User: Which surface of this avian DH domain-containing protein does my minibinder cover?

Target: MSMATETWENKPSNERRTERKESVLEFVNTEASYGEDLRIIKEEFYLPMQAAGLLSQEQLLGVFSNIQELIDLNENFLEILQEEIDRAFDQVQMLVFSVGLD

Starting binder: MSARVALQFARNLARLLRELFRSGDEEVASEVRYRVASFARARASSLSPEVREFFRAVANATPDNSDEVLDYFDRYLRR

The two are predicted to dock like this:
């Protein structure tokens, strides 16, 4: 496809911004899926094993690591990333709105 | 579920089972294997066939083959 893939650098800036936003949002969705996987393991494996009292705390750590810390880090990362994405992609629209409507 | 998360987890369980076999905690090991099998069945639709084979290997681990189960993970993960 010569028009669509001919030169990425020559696309109108709105198309490039949209394509970068879609790529960044895909990355965010992938990281959110990782966090959901961790929560599934916590709820369906870790908590039942802990409640069963079969393993020592050291054994639980060896299998599950610090799973709650990993979940918390993932959640904090996603919050920061979403805030940066919102600021980067929506700041031009907010500024145009303020200037254009005044 | 992503293969990366599932496989890392299955490998940690295989290491726990080897520890339990070496310390003679066979009753606890049997319960761990049962719970591994139950988890893999409950999540079968979200696990690829390859990942399910690793969970099956962990669920069937024995004192005699526990090192081979870990070698299986190590060969796959080094690729």
């Amino acid at each position: 496809m010569s028009m669509a893939t001919e030169t990425w650098e020559n696309k109108p800036s709105n198309e490039r911004r949209t394509e970068r936003k879609e790529s960044v949002l895909e990355f965010v969705n992938t990281e959110a899926s990782y966090g959901e996987d961790l929560r599934i393991i916590k709820e369906e494996f870790y908590l039942p094993m802990q409640a069963a009292g079969l393993l020592s705390q050291e054994q639980l750590l060896g299998v599950f690591s610090n799973i709650q810390e990993l979940i918390d880090l993932n959640e904090n990362f996603l919050e920061i990333l979403q805030e940066e994405i919102d600021r980067a992609f929506d700041q031009v629209q907010m500024l145009v709105f303020s200037v254009g409507l005044d | 579920m992503s293969a990366r998360v599932a496989l890392q987890f299955a490998r940690n369980l295989a290491r726990l089972l080897r520890e339990l076999f070496r310390s003679g905690d066979e009753e606890v090991a049997s319960e761990v294997r049962y719970r591994v099998a139950s988890f893999a069945r409950a999540r079968a639709s979200s696990l690829s066939p390859e990942v399910r084979e690793f969970f099956r290997a962990v669920a069937n681990a024995t004192p005699d083959n526990s090192d081979e189960v870990l070698d299986y993970f190590d060969r796959y993960l080094r690729r």

Advisor: A mostly helical patch, with target Ile41, Phe45, Val63 and Phe64 forming a hydrophobic center and Asp37, Glu44 and Gln59 offering polar partners. Every structure and outcome here is a computed prediction, with nothing measured at the bench. Each design is compared with the baseline, the best one so far.

User: Binder Met1 touches target Asp37, Ile40 and Ile41, and binder Phe39 meets target Glu44 and Phe45. Would dropping Met1Tyr/Phe39Tyr mean missing a better binder?

Advisor: No, predicted binding declines sharply. The binder cannot be placed reliably, so there are no contacts to explain why.

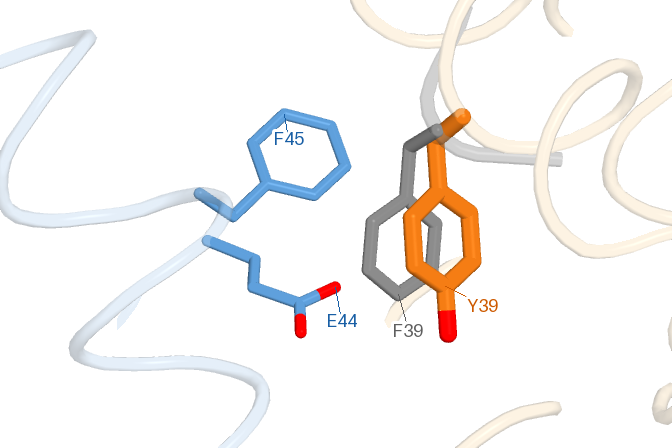
Phe39Tyr overlaid on the earlier pose, with the old side chain gray, the new one orange, and target Glu44 and Phe45 blue. Each close-up shows one of several predicted models, with close polar atoms joined by dashes; the discussion ignores those that don't recur across predictions.

User: Binder Glu19 hydrogen-bonds to target Gln59, which binder Leu20 grazes. Is binding impaired by Glu19Leu/Leu20Phe?

Advisor: Yes, severely, in the prediction. Phe20 reaches target Leu55 and Gln59, but Leu19 cannot keep the hydrogen bond, and binder Phe9 and Leu13 lose target Val63. Those losses may outweigh the new packing.

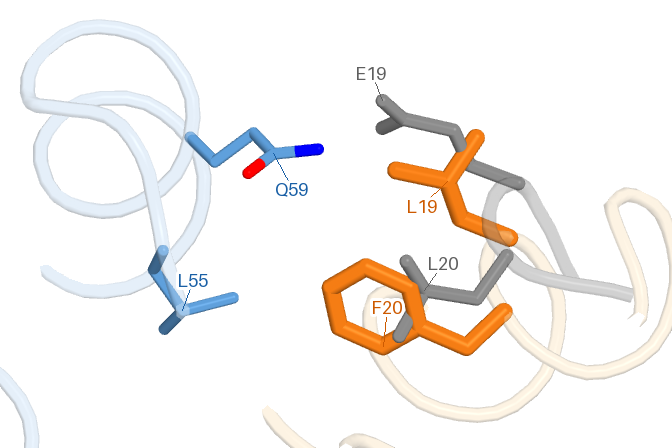
Glu19Leu/Leu20Phe beside target Leu55 and Gln59.

User: Binder Asn12 rests against target Val63 and hydrogen-bonds to its backbone. Does Asn12His enhance binding?

Advisor: No, it reduces predicted binding. His12 still touches Val63, but the backbone bond disappears, as does binder Glu19's bond to target Gln59. The ring probably cannot reproduce the amide's geometry.

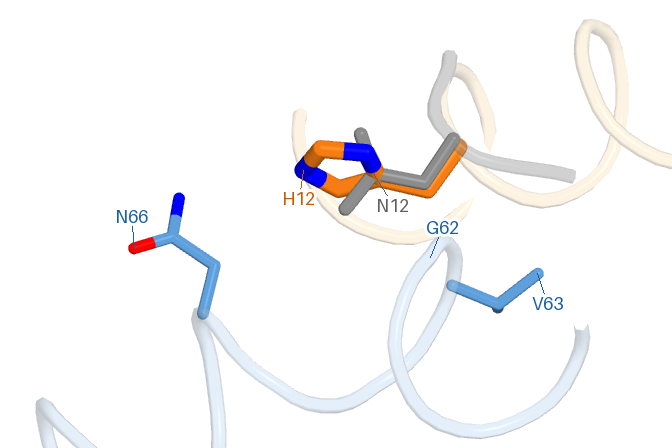
Asn12His beside target Gly62, Val63 and Asn66.

User: Binder Leu16 nestles against target Leu55, Gln59 and Val63. Does Leu16Ile strengthen or weaken the complex?

Advisor: It weakens the modelled complex. Ile16 keeps those partners, but binder Glu19 loses its bond to target Gln59, and binder Arg35 trades target Met49 for Leu54. Branching nearer the backbone may disturb the fit.

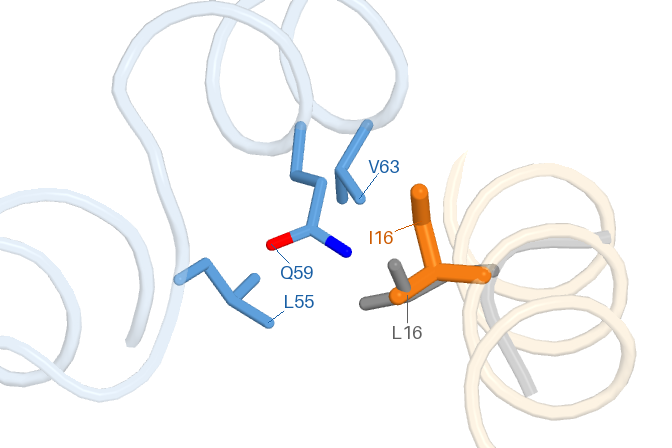
Leu16Ile with target Leu55, Gln59 and Val63.

User: Binder Asn12 bonds to target Val63, while binder Val28 brushes target Leu54 and Leu55. Would I miss an improvement by skipping Asn12Ala/Val28Tyr?

Advisor: No, expected binding falls steeply, and no dependable pose emerges. Alanine cannot make the side-chain hydrogen bond and tyrosine might crowd the edge, but their effects cannot be separated.

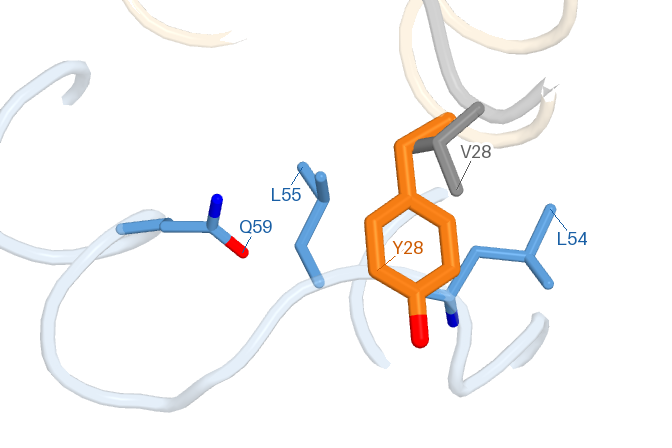
Val28Tyr with target Leu54, Leu55 and Gln59.

User: Binder Met1 lies against target Asp37, Ile40 and Ile41, and binder Leu16 against target Leu55, Gln59 and Val63. Does Met1Ala/Leu16Phe impair binding?

Advisor: Yes, the predicted loss is large. Ala1 only skims target Ser33 and Asp37. Phe16 keeps leucine's partners, but binder Phe9, Asn12 and Leu13 stop packing against target Val63. The ring may prop the helix away, though shortening Met1 could also matter.

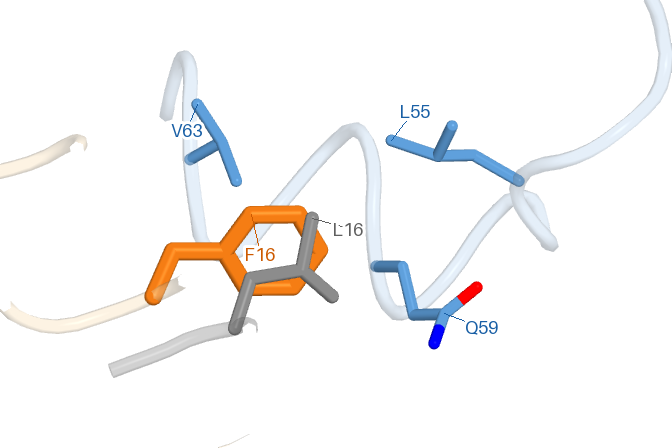
Leu16Phe beside target Leu55, Gln59 and Val63.

User: Binder Ala10, in the first helix, has no lasting target contact. Does Ala10Leu enhance binding?

Advisor: Yes, predicted binding improves, and this becomes the baseline. Leu10 also stays off the target, yet binder Arg35 gains target Pro48 and binder Phe39 gains target Ile40, while binder Leu13 loses target Phe45. The effect is probably indirect, perhaps through packing between the binder's helices.

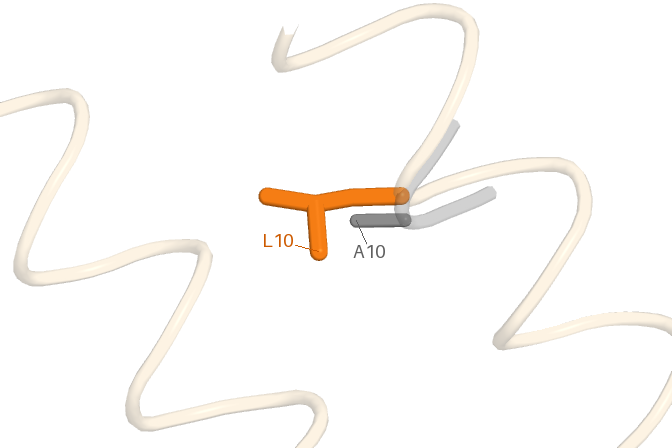
Ala10Leu, with no target residue close enough to draw.

User: Binder Arg35 now touches target Phe45, Pro48, Met49 and Leu54. Binder Arg43 touches target Ile40 and forms a salt bridge with Glu44. Does Arg35Val/Arg43Phe strengthen or weaken the complex?

Advisor: It greatly weakens the computed complex. Val35 retains only target Phe45 and Met49, and Phe43 leans on target Glu44 without pairing with its charge. The missing salt bridge is a plausible cause, though neither change is isolated.

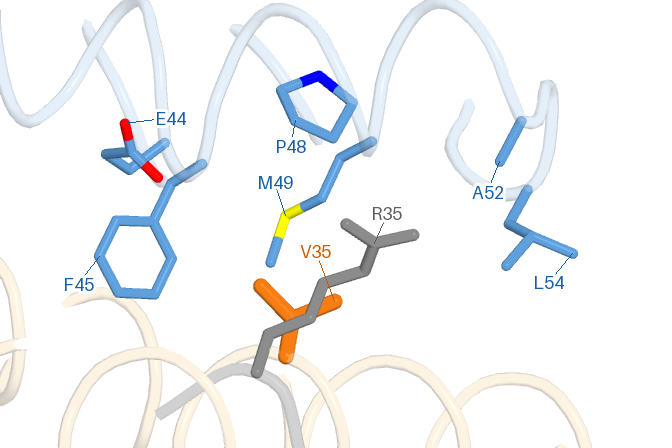
Arg35Val with target Glu44, Phe45, Pro48, Met49, Ala52 and Leu54.

User: Binder Phe39 covers target Ile40, Glu44 and Phe45, beside binder Arg43's salt bridge. I'm tempted to drop Phe39Trp/Arg43Ile. Would I lose a better binder?

Advisor: No, drop it; predicted binding is much poorer. Trp39 meets target Ile41 and Phe45, Ile43 loses steady contact, and binder Phe9 lets go of target Phe45. The larger ring may displace Phe9, compounding the loss of the salt bridge.

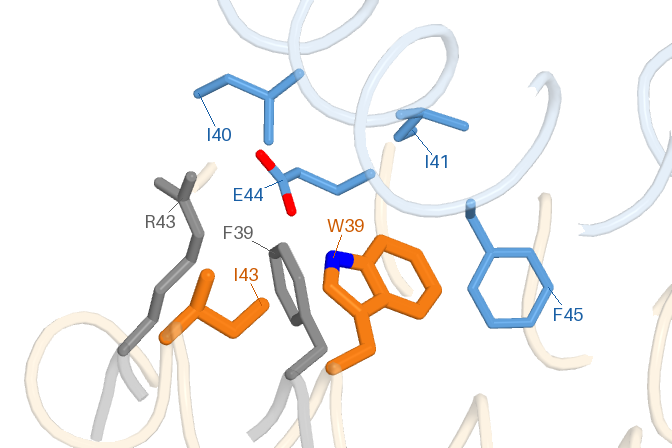
Phe39Trp/Arg43Ile with target Ile40, Ile41, Glu44 and Phe45.

User: Binder Leu16 still sits against target Leu55, Gln59 and Val63. Is binding impaired by Leu16Arg?

Advisor: Yes, heavily, as modelled. Arg16 leaves target Leu55 and Gln59, touches Gly62 and Val63, and bonds to Gly62's backbone, while binder Asn12 loses its own backbone partner. A long, charged side chain seems ill suited to this largely nonpolar spot.

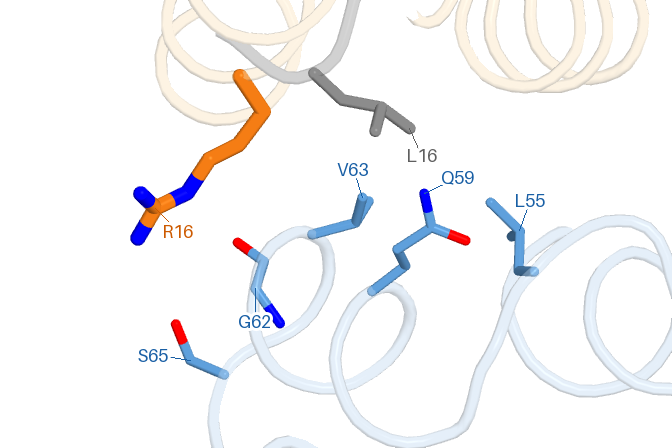
Leu16Arg with target Leu55, Gln59, Gly62, Val63 and Ser65.

User: Binder Leu16 fills that same spot, and binder Val36 only grazes target Phe45. Does Leu16Asn/Val36Met strengthen or weaken the complex?

Advisor: It is predicted to weaken it greatly. Asn16 bonds to target Gly62's backbone and Met36 presses against target Phe45, but the binder shifts, and its Met1 and Ser2 lose contacts with target Asp37. Either change could drive that rearrangement.

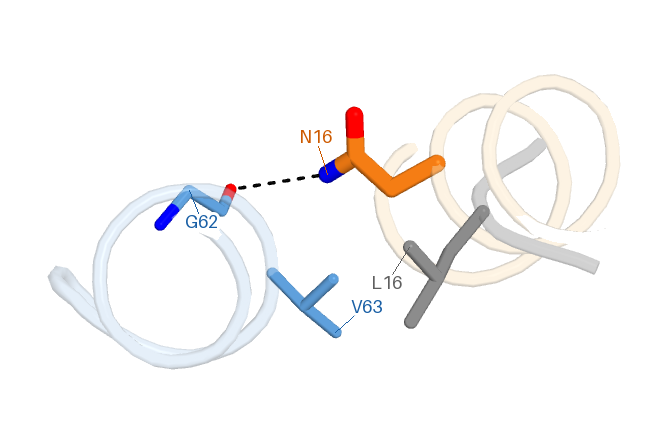
Leu16Asn near target Gly62 and Val63, with the old binder overlaid on the new pose.

User: Binder Met1 contacts target Asp37, Ile40 and Ile41, and binder Asn12 bonds to target Val63. Would omitting Met1Asn/Asn12His cost me a better binder?

Advisor: No, computed binding drops a long way, leaving no trustworthy pose. Asn12His was already unfavorable alone, so the share due to Met1Asn is unclear.

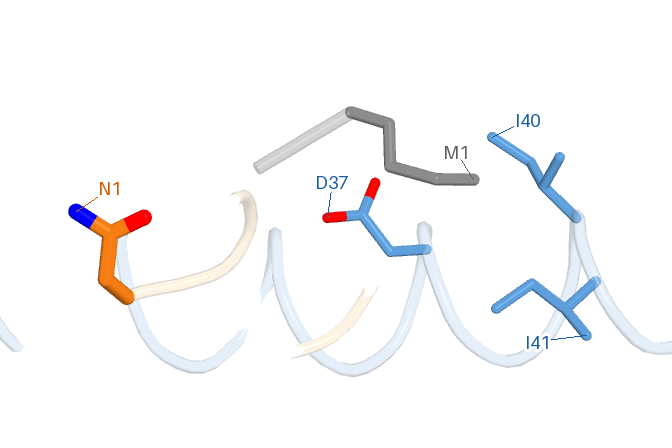
Met1Asn overlaid on the earlier pose, beside target Asp37, Ile40 and Ile41.

User: Binder Arg35 spans target Phe45, Pro48, Met49 and Leu54, while binder Tyr76, in the fourth helix, has no stable target contact. Is binding impaired by Arg35Ile/Tyr76Glu?

Advisor: Not at all; predicted binding is enhanced, and both changes join the baseline. Ile35 touches target Phe45 and Met49, and Glu76 stays off the interface. Binder Phe55 gains target Phe45, while binder Ser2 keeps only its backbone bond to target Asp37.

Isoleucine plausibly suits this hydrophobic patch, but neither change can take sole credit. Val35 had the same partners, which hints that Arg43Phe was the trouble in that earlier pair.

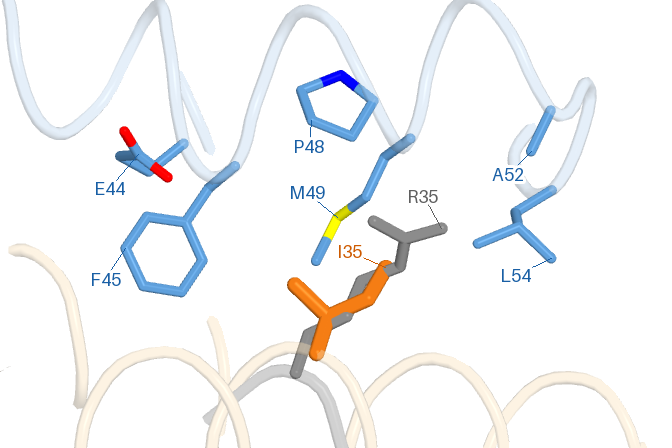
Arg35Ile with target Glu44, Phe45, Pro48, Met49, Ala52 and Leu54.

User: Binder Val32 just reaches target Met49. Does Val32Ile enhance binding?

Advisor: No, expected binding is essentially unaltered, so the baseline stays. Ile32 sits more fully against Met49, and binder Met1 regains target Ile41, but this extra packing apparently adds little.

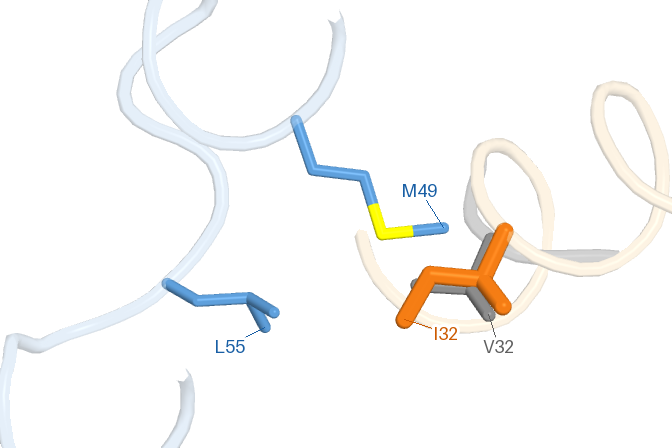
Val32Ile beside target Met49 and Leu55.

User: Binder Asp64, in a loop, and Leu77, in the fourth helix, make no persistent target contacts. Does Asp64Gly/Leu77Ala strengthen or weaken the complex?

Advisor: Neither, to any clear degree, in the prediction. Both replacements also stay off the target, which probably explains it. The baseline is unchanged.

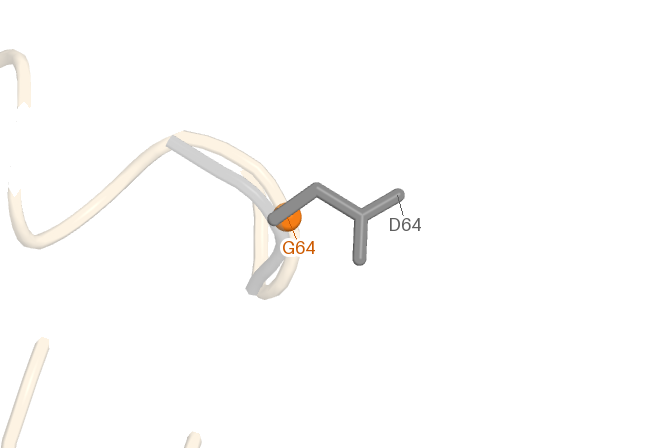
Asp64Gly, with no target residue near enough to show.

User: Binder Ala42, in the second helix, and Leu70, in the fourth, also lack steady target contacts. Would dropping Ala42Arg/Leu70Ala mean missing a better binder?

Advisor: No, it is predicted to bind about the same, and the baseline stands. Arg42 adds a salt bridge to target Glu44. That may be redundant with binder Arg43, or Leu70Ala may offset a gain.

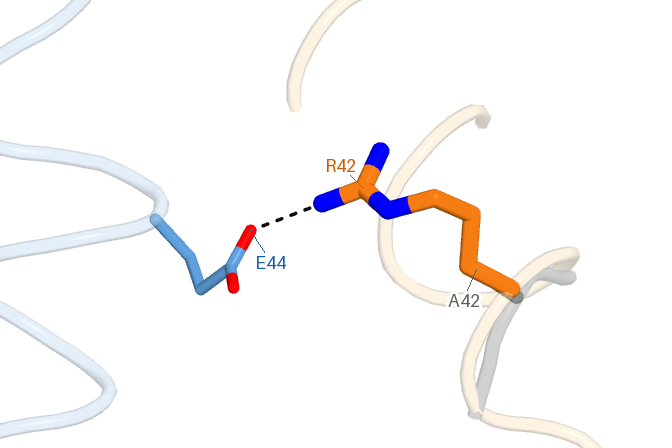
Ala42Arg beside target Glu44.

User: Which design is best overall?

Advisor: The one carrying Ala10Leu/Arg35Ile/Tyr76Glu. Its predicted binding is far better than the starting design's, and its interface is modelled with confidence.

Final binder: MSARVALQFLRNLARLLRELFRSGDEEVASEVRYIVASFARARASSLSPEVREFFRAVANATPDNSDEVLDYFDRELRR

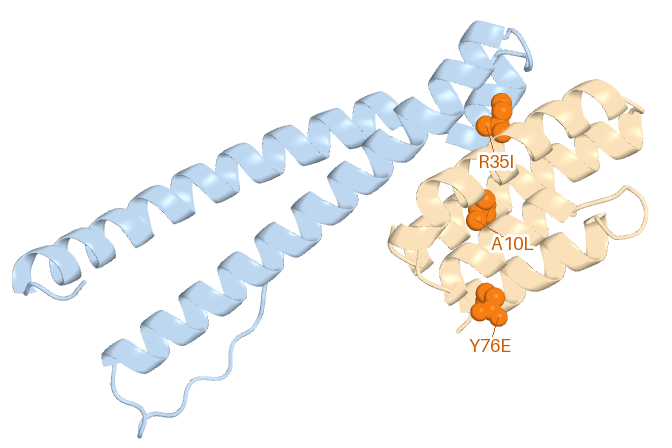
The final complex, with the target pale blue, the binder pale orange, and the Ala10Leu/Arg35Ile/Tyr76Glu side chains as orange spheres.

User: What does this target want from a binder?

Advisor: The predictions favor a snug hydrophobic center. Binder Phe9 covers target Ile41, Phe45, Val63 and Phe64, while binder Ile35, Phe39 and Phe55 gather around target Phe45. At binder position 16, leucine beats isoleucine and arginine against target Leu55, Gln59 and Val63. Leucine at binder position 10 helps without touching the target.

Around that center, they favor well-placed polar partners: binder Asn12's amide for target Val63's backbone, binder Arg43's positive charge for target Glu44, and binder Ser2's backbone for target Asp37.

They argue against replacing binder Asn12 or Leu16. They also discourage replacing Met1 or Arg43 and enlarging Phe39, though that evidence comes only from paired changes. Extra contacts alone bring no assured gain, especially when they disturb the existing hold on target Val63 or Phe45.